User: The target is a Rieske domain-containing protein: MARVKVLELAALPPGQAALVSVEGQDVALFHRGNEIFAIGNTCPHQGGNLADGFIEGTIVTCPLHGWEFDLPSGACMTIPGESVPRYAVTVEDGAVFLEEAP

The starting antibody Fv, numbered sequentially along its heavy (H:) and light (L:) chains, is: VH: QVQLQQSGPRLVRPSQTLSLTCAISGDSVSSAFIFESWIRQSPSRGLEWLGRTLHKDEQLNDYAVSVKSRITVNPDTSRNQFTLQLNSVTPEDTALYYCARKVMYGVNGRQIIKFYWGQGTLVTVSS VL: QSALTQPASVSGSPGQSITISCTGTSSDIGSSGTVNWYQQHPDKAPKVLLYEVSKRSSGVSSRFSGSKSGNTASLTISGLQAEDQADYHCSSKTTSETFVFGGGTKLTVL

Model: All structures and binding effects here are computed, not measured.

User: Is the L:K93L mutant predicted to be the better binder?

Model: No, predicted far worse. In CDR-L3, L:K93 forms a salt bridge with target E68 and lies against I59 and M77 (target residues carry no prefix). With leucine, no reliable pose emerges, so the lost charge pair is only a likely cause. The starting design remains the template, the best so far.

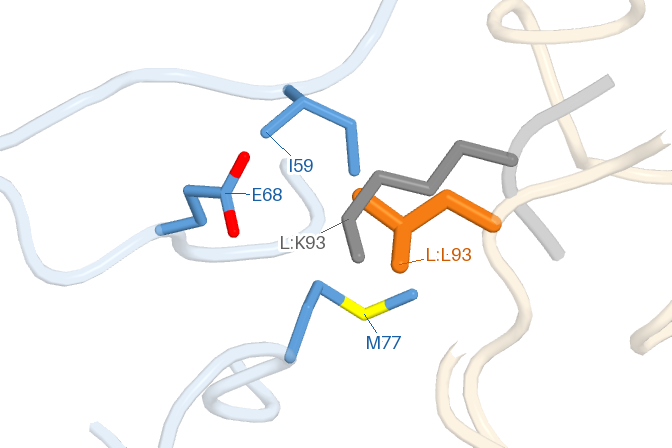
L:K93L beside target I59, E68 and M77, with the old side chain gray, the new one orange and target residues blue. Only one of the repeated predictions is pictured each time, with dashes for its possible hydrogen bonds; only those that persist from model to model count as bonds in the text.

User: After L:E97N, does the binder attach better?

Model: Yes, it is predicted to attach better. This CDR-L3 glutamate has no stable contact, whereas asparagine hydrogen-bonds to E68 and rests on M77. A neutral amide probably suits E68 better than another negative charge. Elsewhere, H:L54 gains G66, while H:F35 loses T61 and L:T34 loses I59. The template now carries L:E97N.

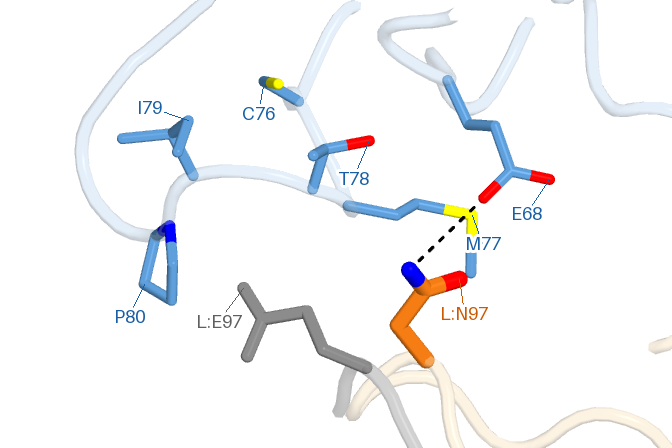
L:E97N with target E68, M77 and T78.

User: Is H:F33W with L:G33F an improvement on the template?

Model: No, a large predicted step backward. H:F33 in CDR-H1 sits against F54, P63, H65 and G66, and L:G33 in CDR-L1 grazes G57 and T58. The mutant cannot be placed with confidence. Both edits add bulk, so crowding is plausible, but neither can be blamed alone.

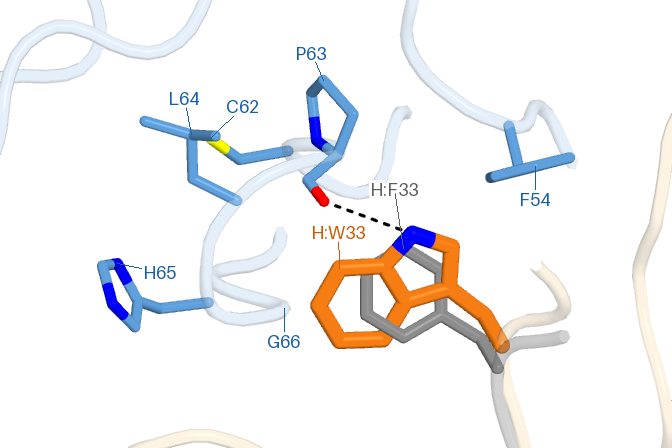
H:F33W with target F54, P63, H65 and G66.

User: Should I expect H:L54I to boost binding?

Model: No, expect a decline. This CDR-H2 leucine rests on G66, while isoleucine only brushes E68, and the hydrogen bond from L:N97 to E68 disappears. Branching nearer the backbone may fit this spot less well.

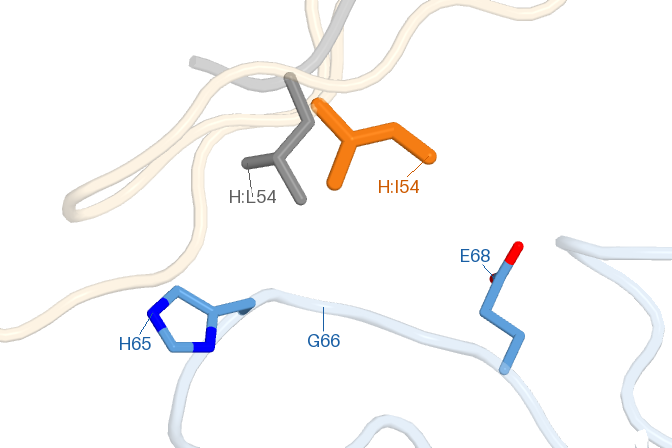
H:L54I with target H65, G66 and E68.

User: Would H:F33E be a gain or a loss?

Model: A predicted loss. Glutamate keeps F54 and P63, trades H65 for T61 and hydrogen-bonds to the G66 backbone. H:F35 also gains T61, and L:N97 bonds to the M77 backbone. These additions may not repay the cost of putting a charge against a largely nonpolar patch.

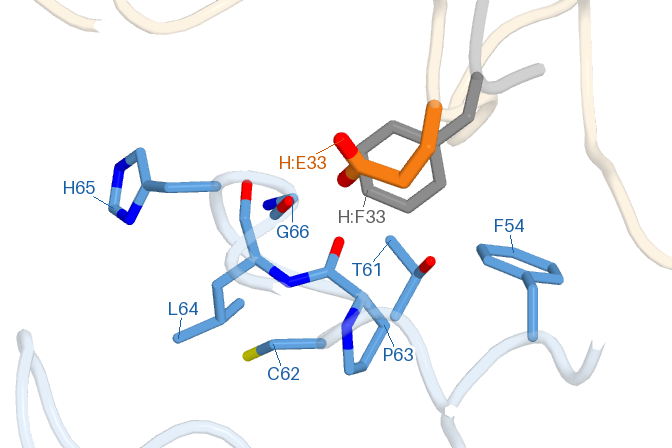
H:F33E with target F54, T61, P63 and G66.

User: Is L:G33V predicted to make a better binder?

Model: No, predicted worse. Valine presses on G57 and T58, which glycine only skims, but L:T34 loses E56 and L:E52 loses its packing against G57. The added side chain seems to disturb its neighbours' fit.

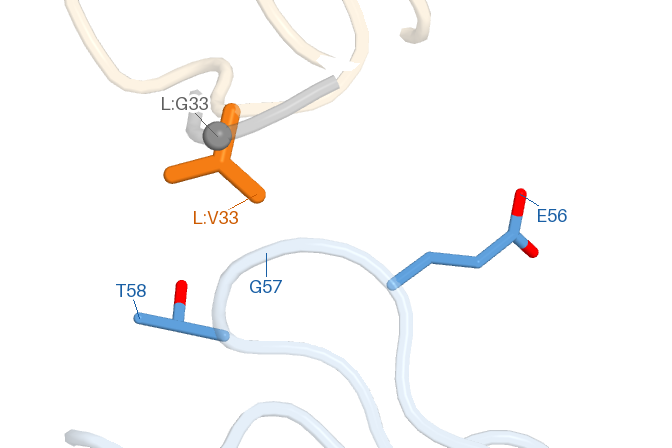
L:G33V with target E56, G57 and T58.

User: Does the binder attach better after L:S32N?

Model: Yes, far better in the prediction. Serine makes no lasting contact from CDR-L1. With asparagine, the residue lies against I59 and hydrogen-bonds to T58 through its backbone, including a backbone-to-backbone bond. Seating the main chain this way probably drives the gain. H:M104 also picks up E56, though L:T34 stops packing against E56 and L:E52 against G57. L:S32N joins the template.

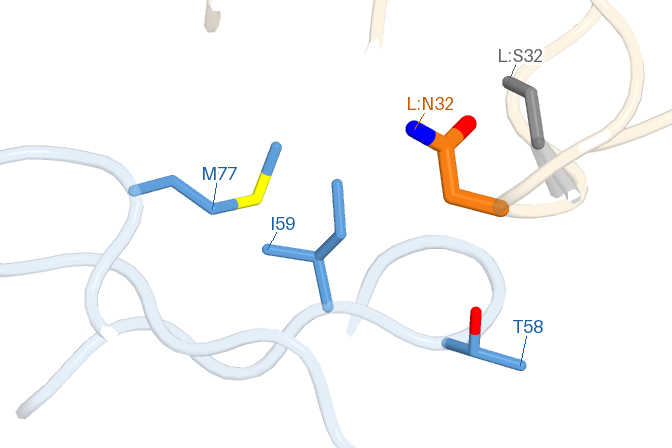
L:S32N with target T58, I59 and M77.

User: Does H:K56R improve on this template?

Model: No, predicted roughly equal. Lysine and arginine both merely graze P63 and L64 from CDR-H2, so the swap changes little.

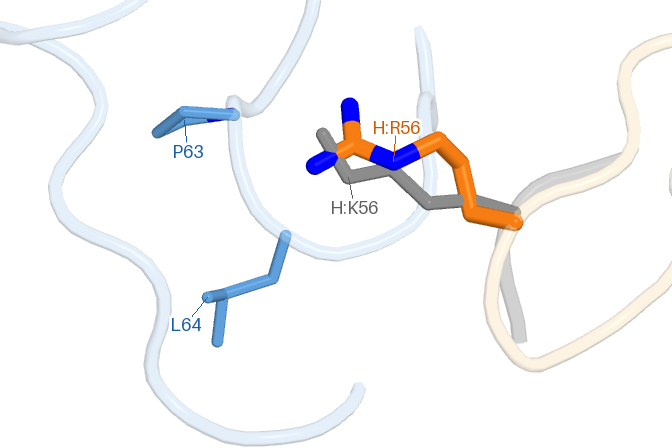
H:K56R with target P63 and L64.

User: Should I expect a boost from H:K56S plus H:M104L?

Model: No, expect no change. Serine gives up only a faint touch on P63 and L64. In CDR-H3, leucine covers F54 and E56 as methionine does.

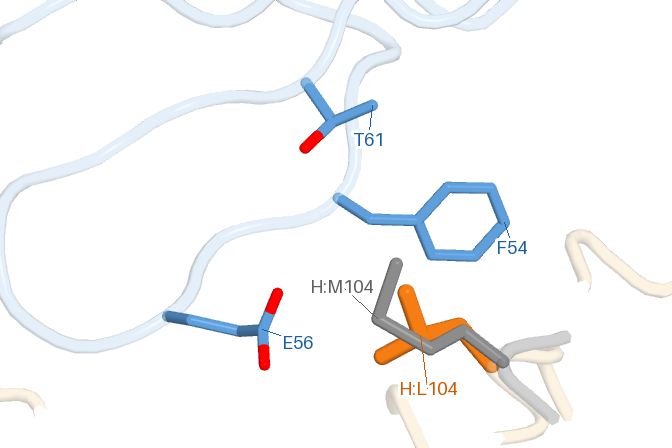
H:M104L with target F54, E56 and T61.

User: Is H:D57Q a gain or a loss?

Model: Neither, as modelled. The CDR-H2 aspartate leans on target H65, and glutamine hydrogen-bonds to it instead, apparently an even exchange.

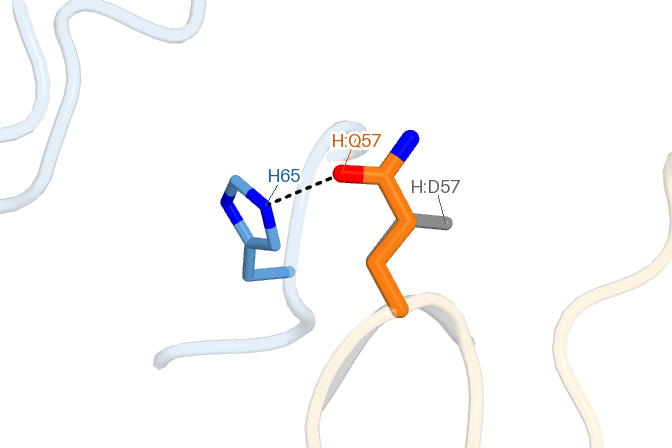
H:D57Q with target H65.

User: Is the L:K55W mutant the better binder?

Model: No, predicted worse. This CDR-L2 lysine sits near the similarly charged R32. Tryptophan removes that pairing but finds no steady contact, and L:E52 now lies close to E56, acid against acid. The lysine may help balance the local charges.

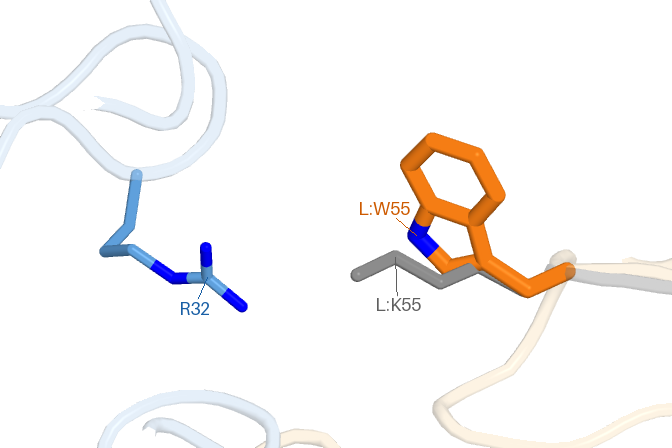
L:K55W with target R32.

User: After H:Y105H, does the binder attach better?

Model: No, it is predicted to attach about as before. Either ring in CDR-H3 only just reaches F54, so the position appears to contribute little.

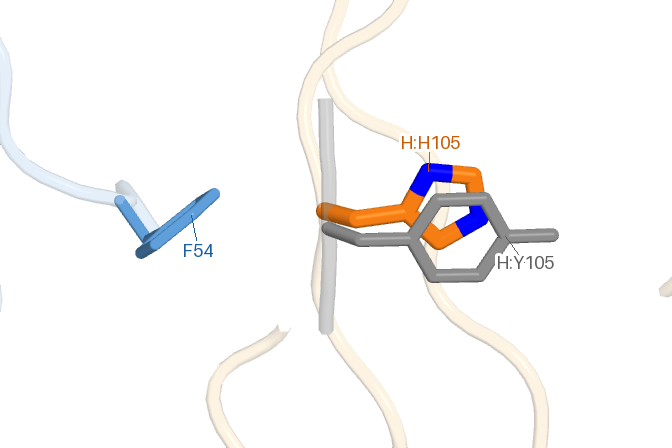
H:Y105H with target F54.

User: Is H:M104L alone an improvement?

Model: No, computed as roughly equal. Leucine again preserves the contacts with F54 and E56, suggesting that either medium-sized hydrophobic side chain serves. The template keeps methionine.

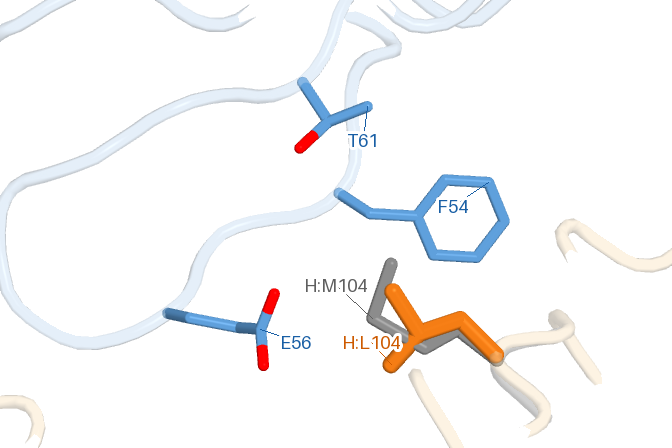
H:M104L with target F54, E56 and T61.

User: Should I expect H:R52Y with H:I113T to boost binding?

Model: No, expect a decline. H:R52 in CDR-H2 forms a salt bridge with E68, which tyrosine hardly reaches. In CDR-H3, threonine loses isoleucine's light touch on E56. H:L60 gains W67, but H:Q111 stops packing against I55 and L:N32 loses a hydrogen bond to T58. The missing salt bridge is the likeliest cause, though the edits are not separated.

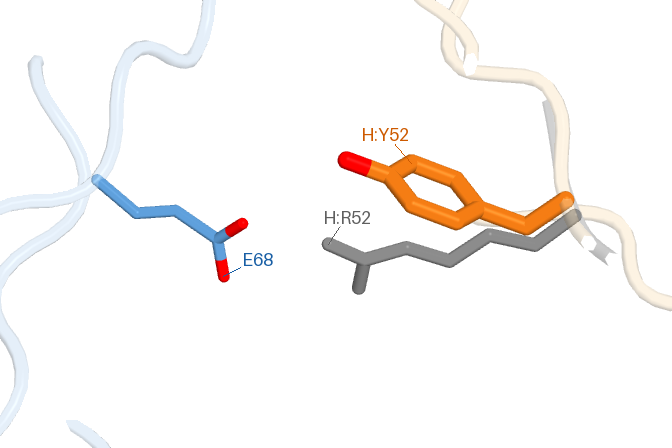
H:R52Y with target E68.

User: Would H:S31G with H:F33I be a gain or a loss?

Model: A predicted gain. Neither serine nor glycine at H:31 holds a target contact. Isoleucine at H:33 keeps F54, P63, H65 and G66, while T61 passes to H:M104, and both H:L54 and H:L60 leave G66. The contacts do not clearly explain the gain, and neither edit can take sole credit. Both enter the template.

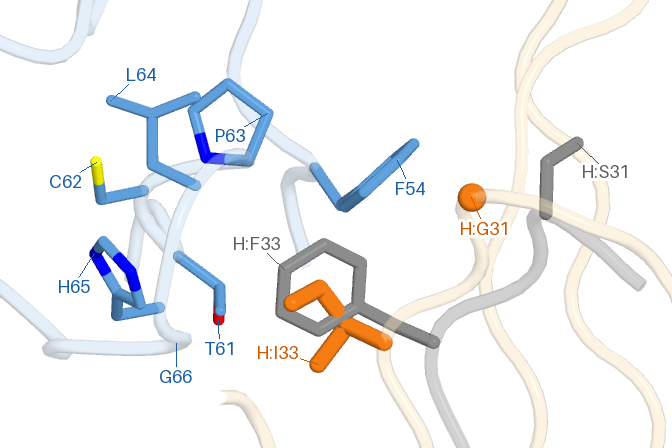
H:F33I and H:S31G with target F54, T61, P63, H65 and G66.

User: Is L:N32Y predicted to give a better binder?

Model: No, predicted comparable. Tyrosine retains I59 and the backbone pairing with T58, adding another hydrogen bond to T58 and contact with M77. L:T34 and L:E52 regain their packing on E56 and G57, respectively. What asparagine and tyrosine share seems to matter more than these extras.

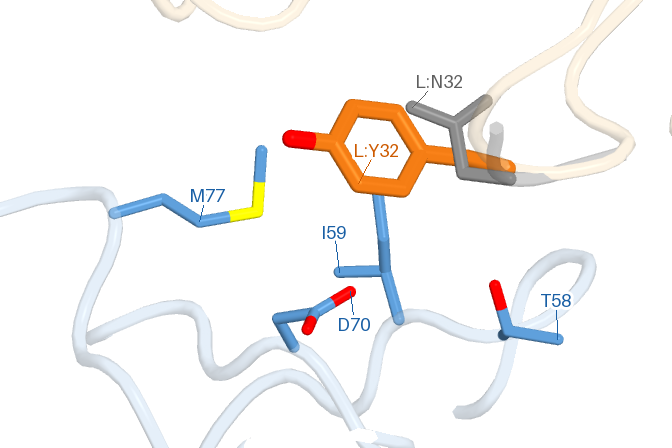
L:N32Y with target T58, I59 and M77.

User: Does the binder attach better with H:D57S and L:N32Y together?

Model: No, about as before in the prediction. Serine keeps the hydrogen bond that aspartate makes to target H65 in this template, but not the packing. Tyrosine again holds T58 and I59 and reaches M77, with no net benefit for the pair.

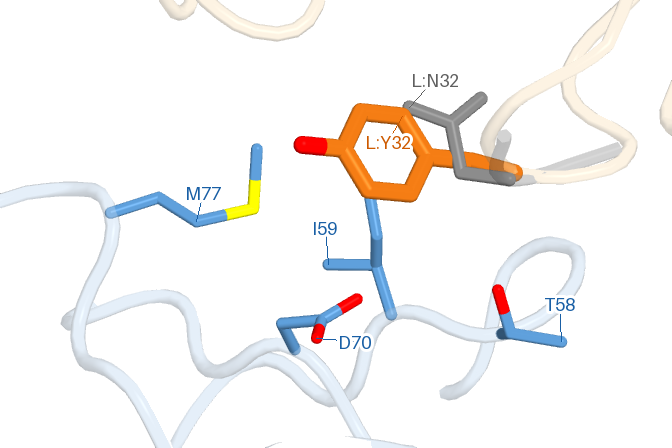
L:N32Y with target T58, I59, D70 and M77.

User: Is H:K56S alone an improvement on the template?

Model: No, predicted roughly equal. Lysine now rests on target H65, and serine lets go of it. H:D57 also loses its hold on that histidine, while H:L54 gains contact there, perhaps compensating.

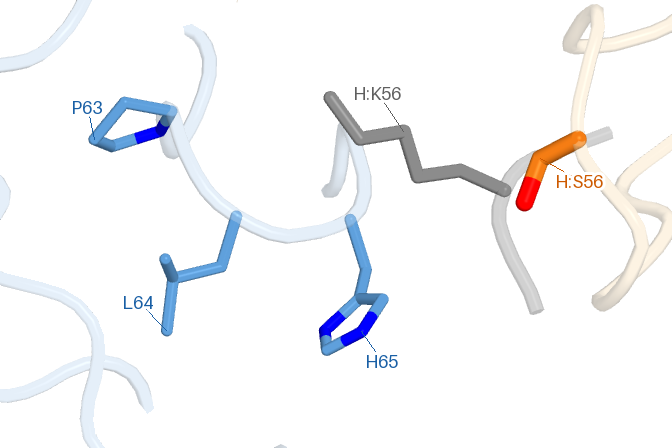
H:K56S with target P63, L64 and H65.

User: Which design ranks best overall?

Model: The template carrying L:E97N, L:S32N, H:S31G and H:F33I, which has a confidently modelled interface and is predicted to bind far better than the start: VH: QVQLQQSGPRLVRPSQTLSLTCAISGDSVSGAIIFESWIRQSPSRGLEWLGRTLHKDEQLNDYAVSVKSRITVNPDTSRNQFTLQLNSVTPEDTALYYCARKVMYGVNGRQIIKFYWGQGTLVTVSS VL: QSALTQPASVSGSPGQSITISCTGTSSDIGSNGTVNWYQQHPDKAPKVLLYEVSKRSSGVSSRFSGSKSGNTASLTISGLQAEDQADYHCSSKTTSNTFVFGGGTKLTVL

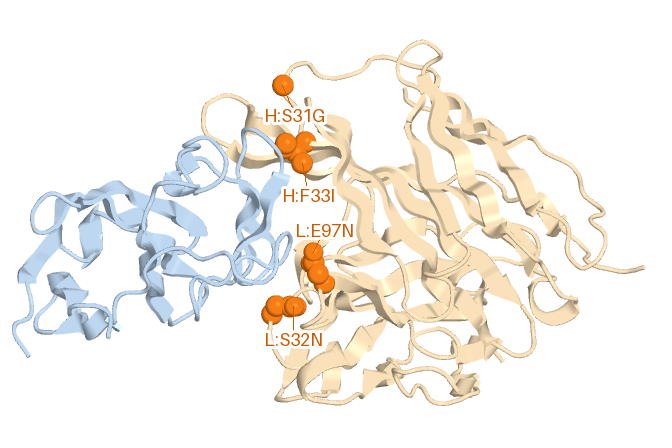
The whole final complex, with the target pale blue, the binder pale orange and side chains that differ from the start as orange spheres.

User: What does this target want from a binder?

Model: The predictions favor positive or neutral polar partners around E68: salt bridges from L:K93 and H:R52, and an amide at L:97 that also rests on M77. At L:32 they favor a residue that pairs its backbone with T58 and covers I59, as asparagine and tyrosine both do. The patch around F54 suits hydrophobic side chains, such as isoleucine at H:33 (seen only alongside H:G31) and methionine or leucine at H:104.

The modelled interface also includes salt bridges from H:K102 to E56 and L:E52 to R32, and a hydrogen bond from H:Q111 to the I55 backbone, though no mutant tests these. H:56, H:57 and H:105 tolerate the substitutions tried.

The predictions argue against removing the positive charges facing E68, placing glutamate at H:33 or L:97, enlarging L:G33, or putting isoleucine at H:54 or tryptophan at L:55. Extra contacts alone do not ensure better predicted binding: the side chain also has to suit the local charge and leave room for its neighbours.